Nanobody mutations against a RelE/ParE family toxin

The target is a type II toxin-antitoxin system RelE/ParE family toxin from Cyclobacteriaceae.

Target sequence: MKYSLHFIEEARLDIKEAFQWYDSKLPELGNSFLDSLYKSLEVIERNPYQYQIQLRSIRKAVLKRFPYLVIFTIKGQRVIVLGVIHSSRNPTVWKKRT

Starting nanobody, numbered sequentially rather than by an antibody scheme: QVQLVESGGGLVQAGDSLRLSCAASGRTGYIYTMGWFRQAPGKERERVASISSLSGSTDYADSVKGRFTISRDNAKRTLYLQMNTLKPEDTAVYYCAADTLFGEDYWGQGTQVTVSS

All structures and binding effects described here are computed predictions that only experiments could confirm.

Is S52->I, in CDR2 of the nanobody, predicted to be a gain-of-affinity substitution? No, it reduces predicted affinity. The serine hydroxyl hydrogen bonds to target E45, whereas isoleucine cannot do so and only grazes that residue. Binder Y32 also loses its hydrogen bond to target R12. A small polar side chain probably suits the neighboring carboxylate better than a hydrocarbon does. The starting design remains the template, meaning the best design so far, on which each candidate is built and against which it is judged.

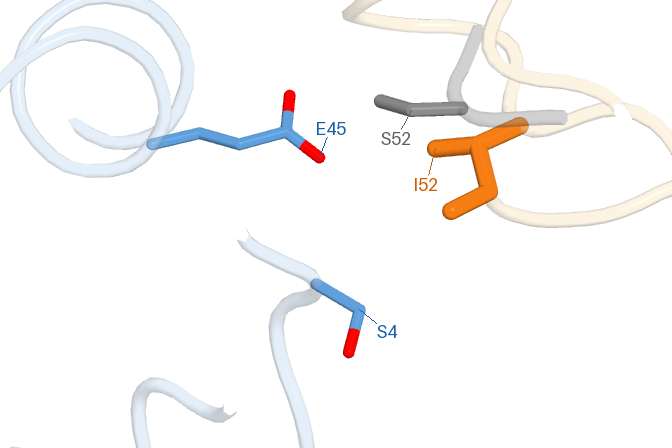
S52->I is shown with target S4 and E45, with the old side chain gray, the new one orange and the target residues blue. Each close-up shows one of several predicted models, with close polar atoms joined by dashes; only those that persist from model to model count as bonds in the text.

Is the G103->I variant, altered in CDR3, expected to bind the target worse? No, about equally. Glycine hardly reaches target R12, while isoleucine makes a backbone hydrogen bond to it and lies against target R12, L13 and K16. Binder Y30 gains a hydrogen bond to the backbone of target N31, and binder S57 meets target K2. However, target R12 loses its salt bridge with binder D99 and its bond to the backbone of binder T100, and binder L101 leaves target F7. The gains and losses seem to cancel, and the template is unchanged.

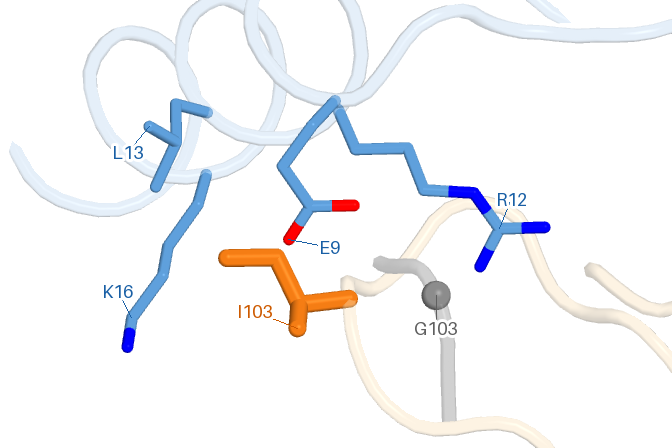
G103->I is shown with target E9, R12, L13 and K16.

Does the T33->R variant, altered in CDR1, lose predicted affinity for the target? No, it is predicted to gain affinity. Threonine has no lasting contact, but the longer arginine reaches the backbone of target L5 and hydrogen bonds to it. Binder S55 also settles against target E45, although the salt bridge between binder D99 and target R12 disappears. The added reach plausibly outweighs that loss, and this candidate becomes the template.

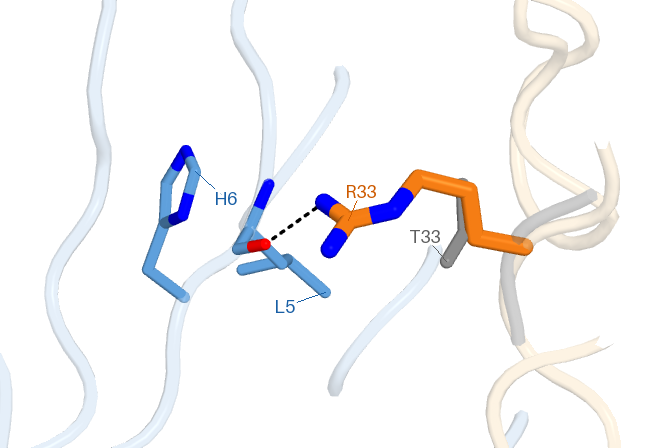
T33->R is shown with target L5 and H6.

Is Y32->I, also in CDR1, likely to make the binder stickier toward the target? Yes, it is predicted to be stickier. Tyrosine rests on target F7 and hydrogen bonds to target R12. Isoleucine gives up that bond but touches both F7 and Y38 of the target. Binder D99 recovers its salt bridge with R12, and binder L101 shifts from target F7 to L37. A compact hydrophobic residue may fit these aromatic rings better while leaving the arginine to a charged partner. The mutation is carried forward.

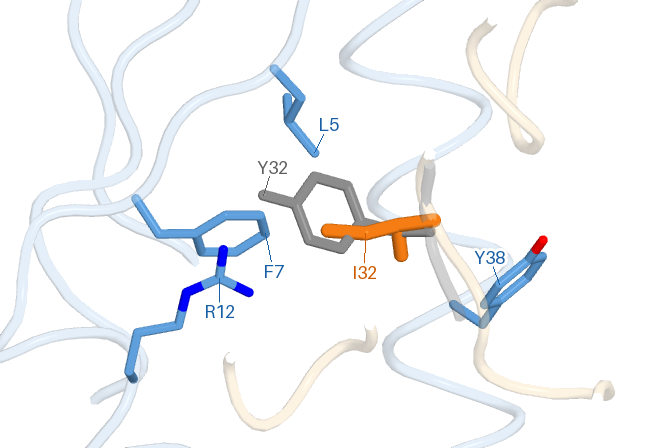
Y32->I is shown with target L5, F7, R12 and Y38.

Are Y30->R in CDR1 and L101->Y in CDR3 a gain-of-affinity pair? No, they sharply reduce predicted affinity. In the template, binder Y30 lies against target L34 and hydrogen bonds to target D35 and the backbone of N31. Arginine trades all of this for contact with target F19. At binder position 101, tyrosine keeps target L37 and Y38 and adds I15, L34 and L41, but drops a backbone hydrogen bond to R12.

The neighbors suffer too: binder I31 and I32 lose their hold on target Y38, and binder F102 leaves target L34. The pair appears to unsettle both loops, though neither mutation can be blamed alone. Neither is kept.

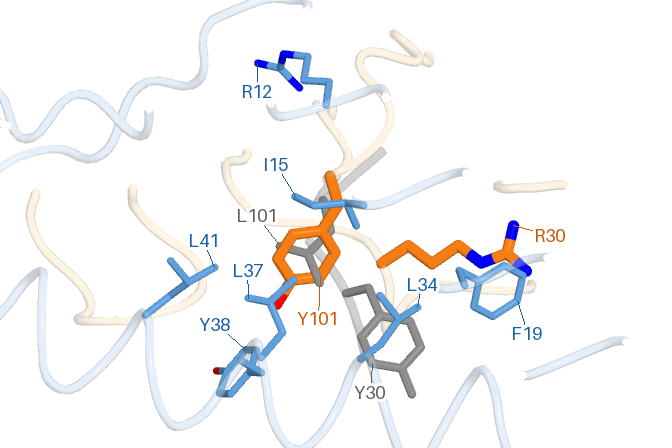
L101->Y and Y30->R are shown with target R12, I15, F19, L34, L37, Y38 and L41.

Is the G103->F variant expected to bind the target worse? No, about equally. Where glycine only brushes target R12, the phenyl ring covers target F7, R12 and I15. In exchange, binder I32 loses F7, and binder D99 and T100 lose their polar links to R12. As with isoleucine here, new packing seems to be paid for with existing interactions. The template keeps its glycine.

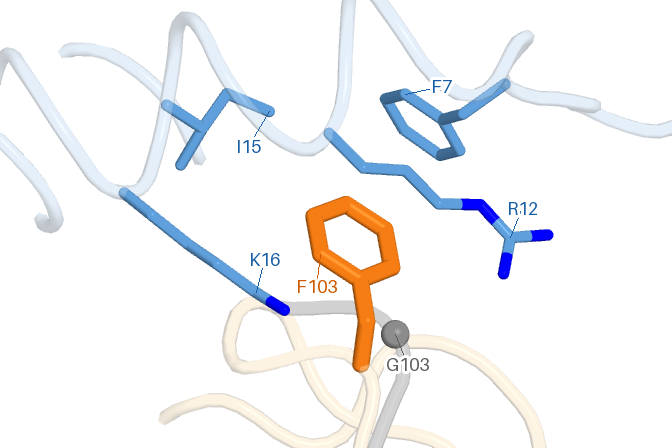
G103->F is shown with target F7, R12, I15 and K16.

Does the variant with S55->G in CDR2 and T100->S in CDR3 lose affinity for the target? Yes, predicted affinity is lost. Binder S55 engages target E45 through a backbone hydrogen bond, a side-chain hydrogen bond and close packing, and glycine retains only the backbone bond. Serine at binder position 100 preserves threonine's backbone bond to target R12, while binder L101 loses contact with target L37. The missing hydroxyl at 55 is a plausible cause, but the pairing leaves that unproven. Both mutations are set aside.

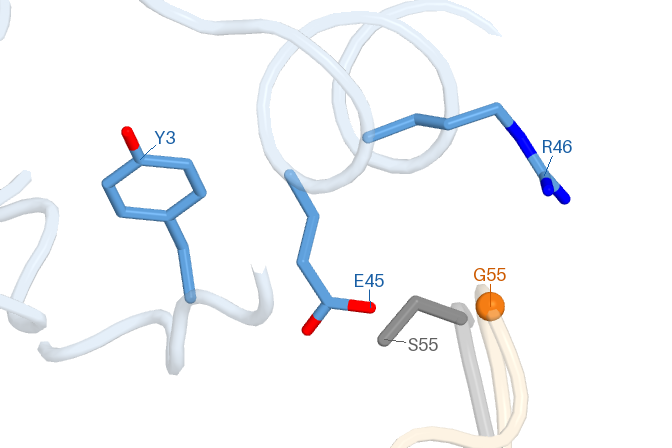
S55->G is shown with target Y3, E45 and R46.

Is T100->Q likely to make the binder stickier toward the target? No, it is predicted to be less sticky. Threonine and glutamine make the same backbone hydrogen bond to target R12, so the contacts do not explain the result. Threonine's branched side chain might help shape the loop, but that is conjecture. The template retains T100.

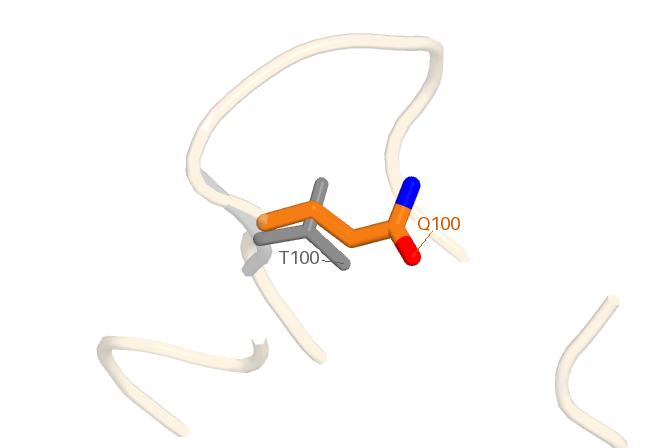
T100->Q is shown, with no target residue near enough to draw.

Is G56->A, in CDR2, a gain-of-affinity substitution? No, computed affinity is essentially unchanged. Neither residue makes a persistent contact with the target, so the extra methyl group probably has little to add or disturb. The template stays as it is.

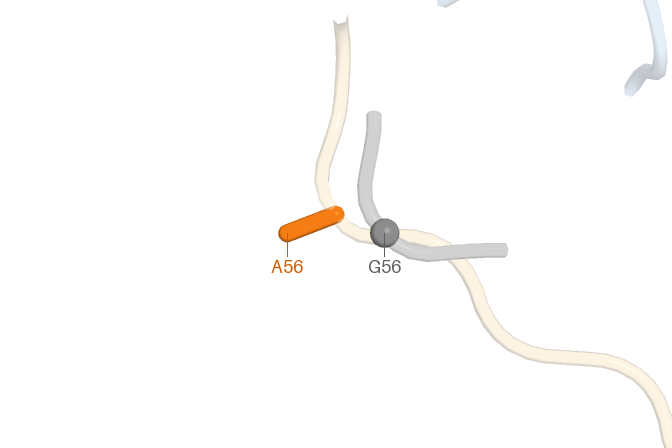
G56->A is shown, with no target residue close enough to appear.

Is the variant with L101->I and F102->L, both in CDR3, expected to bind the target worse? No, it is predicted to bind better. Isoleucine at 101 loses the backbone hydrogen bond to target R12 but extends its packing from target L37 and Y38 to L34 and L41 as well. Leucine at 102 keeps target K16, F19 and L34 while releasing I15. Binder L54 also gains a backbone hydrogen bond to target R46. Together, the reshaped side chains may fit the hydrophobic faces of these helices more closely, although their separate shares are unknown. Both enter the template.

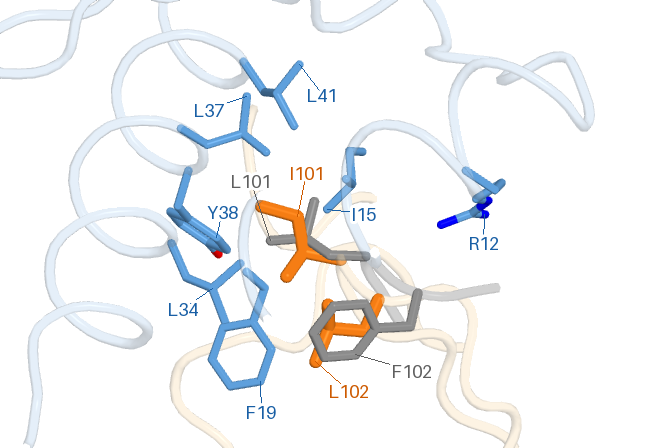
L101->I and F102->L are shown with target R12, I15, F19, L34, L37, Y38 and L41.

Does the variant with D59->W in CDR2 and G103->F in CDR3 lose affinity for the target? No, it gains predicted affinity. Binder position 59 has no stable target contact as either aspartate or tryptophan. Phenylalanine at 103 replaces a glancing contact with target R12 by packing against target F7, R12, I15 and K16. Again, binder I32 loses F7, and binder D99 and T100 lose their links to R12.

Since G103->F alone is about neutral on an earlier template, the gain could reflect the new neighbors at 101 and 102, an indirect effect of D59->W, or both. The contacts do not settle this. Both mutations are carried forward.

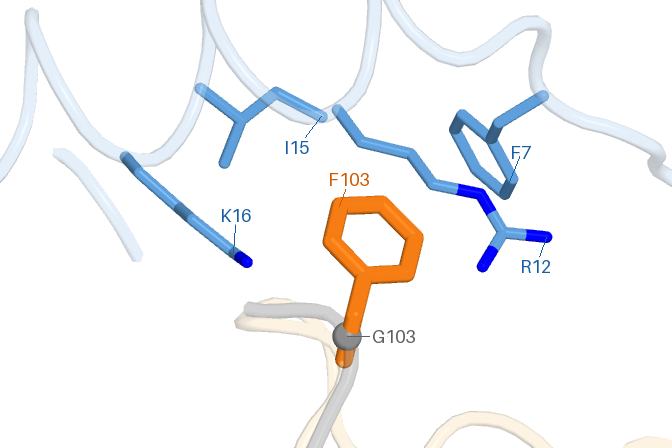
G103->F is shown with target F7, R12, I15 and K16.

Is L54->V, in CDR2, likely to make the binder stickier toward the target? No, it is predicted to be far less sticky. Leucine spans target Y38, L41, E42 and E45 and makes a backbone hydrogen bond to R46. Valine holds on to Y38 and E42 only. It is still hydrophobic but one carbon shorter, which suggests that reach along this helix matters greatly. Leucine stays in the template.

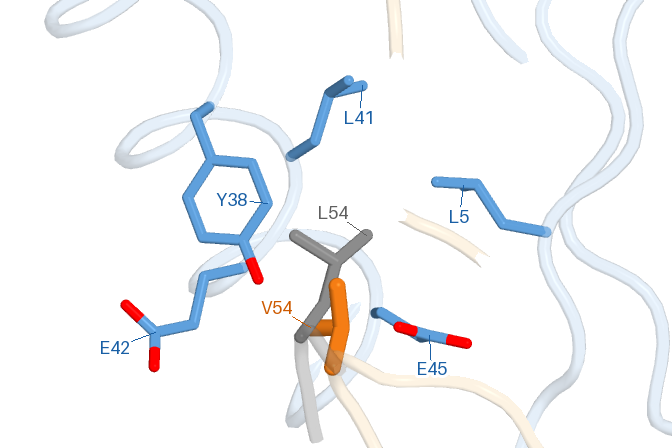
L54->V is shown with target L5, Y38, L41, E42 and E45.

Is R33->F a gain-of-affinity substitution? No, it reduces modelled affinity. In this template the arginine only skims target S4 and L5. Phenylalanine sits against L5, and binder I32 regains target F7, so the contacts alone do not account for the decline. Arginine's charge or flexibility may offer something that both threonine and phenylalanine lack. The template keeps R33.

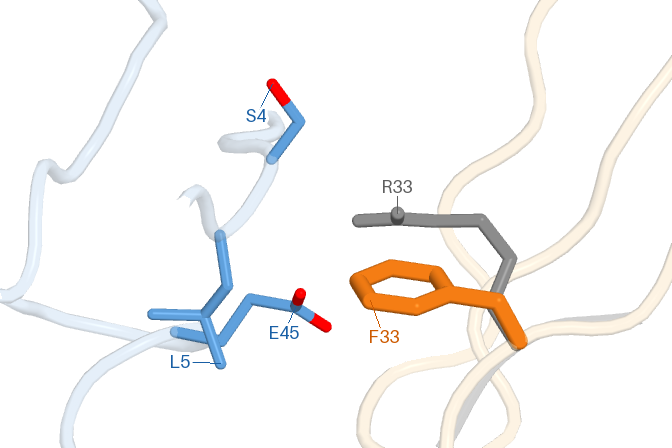
R33->F is shown with target S4, L5 and E45.

Is the variant with S55->P and F103->I expected to bind the target worse? Yes, the prediction is far worse. In the template, binder S55 hydrogen bonds to target E45, and binder F103 covers target F7, R12, I15 and K16. The candidate cannot be placed reliably on the target, so its new contacts are unknown. Proline lacks both a hydroxyl and a backbone NH and restricts loop shape, which could disrupt the grip on E45, but the loss of the ring at 103 may also contribute. Neither mutation is adopted.

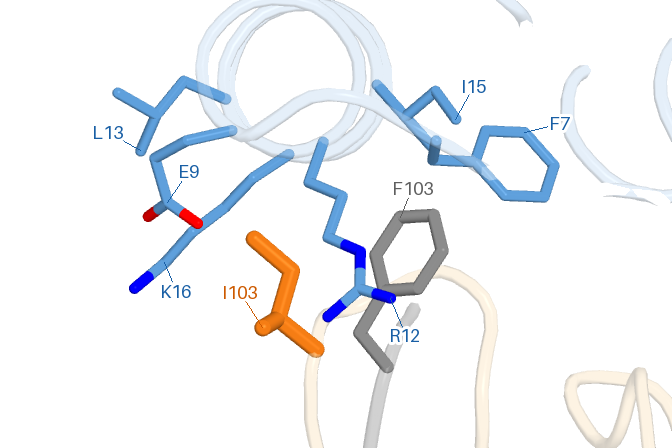
F103->I is shown with target F7, E9, R12, L13, I15 and K16.

Does the variant with R27->S in CDR1 and L102->F in CDR3 lose affinity for the target? Yes, a great deal of predicted affinity is lost. Binder R27 hydrogen bonds to target N31, whereas the short serine finds no steady partner. Phenylalanine at 102 adds target I15 and K16 to leucine's contacts with F19 and L34, but binder F103 loses K16. Adjacent rings may compete for space, and the missing hydrogen bond may matter too; this candidate cannot separate the two. The template is unchanged.

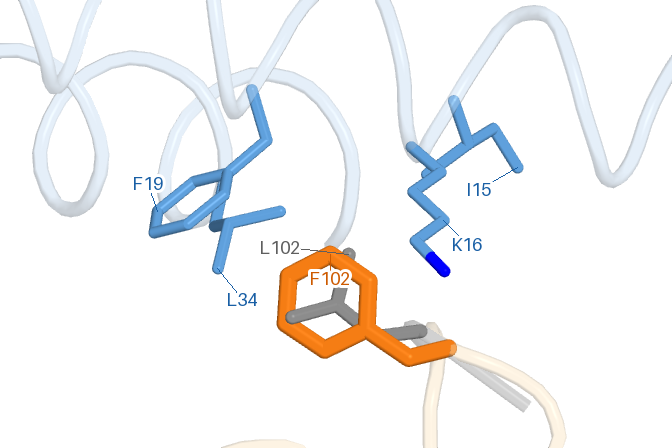
L102->F is shown with target I15, K16, F19 and L34.

Is T58->V, in CDR2, likely to make the binder stickier toward the target? No, predicted binding is about the same. Threonine has only a marginal contact with target K2, and the similarly shaped valine has no consistent contact, so the hydroxyl appears to matter little. The mutation is not kept.

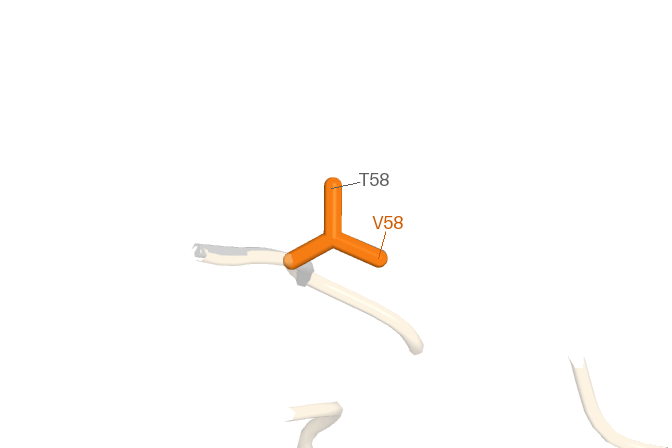
T58->V is shown, with no target residue within drawing distance.

The best design overall carries Y32->I, T33->R, D59->W, L101->I, F102->L and G103->F. It is predicted to bind far better than the starting nanobody, and its interface is modelled with confidence.

Final sequence: QVQLVESGGGLVQAGDSLRLSCAASGRTGYIIRMGWFRQAPGKERERVASISSLSGSTWYADSVKGRFTISRDNAKRTLYLQMNTLKPEDTAVYYCAADTILFEDYWGQGTQVTVSS

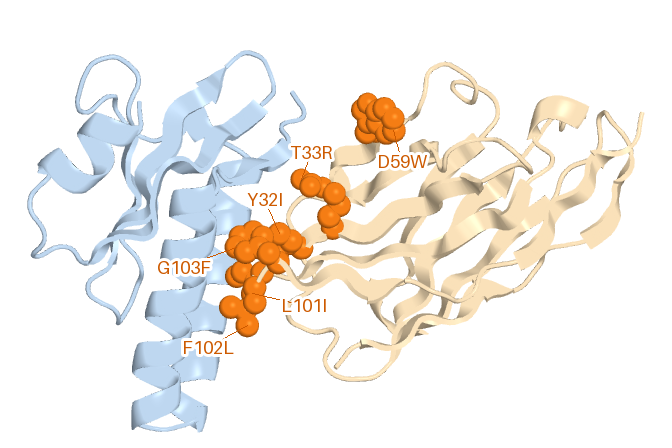
The whole final complex is shown with the target pale blue, the binder pale orange and the side chains that differ from the start as orange spheres.

Against this target, the predictions favor well-fitted hydrophobic side chains on the helical surface. Binder I32 meets target Y38, binder I101 covers target L34, L37, Y38 and L41, and binder L102 meets target F19 and L34. Binder position 54 does much better with leucine's reach toward target L41 and E45 than with valine. Phenylalanine at binder position 103 covers target F7, R12, I15 and K16, but is part of a gain only alongside binder W59, I101 and L102.

Around that core, the predictions favor hydrogen-bonding side chains: serines at binder positions 52 and 55 for target E45, binder R27 for target N31, and binder Y30 for target N31 and D35. Binder I31 and S57 add hydrogen bonds to target Y38 and Y3, respectively. Arginine at binder position 33 and threonine at 100 are also preferred, although their contacts do not fully show why.

In the binder, the predictions disfavor isoleucine at 52, a shorter side chain at 54, phenylalanine at 33 and glutamine at 100. They also disfavor the paired mutations that remove R27, Y30 or S55, including those that put an aromatic ring at 101 or 102. Small changes at 56 and 58 make little difference, and extra packing is no guarantee of better predicted binding when it displaces existing interactions.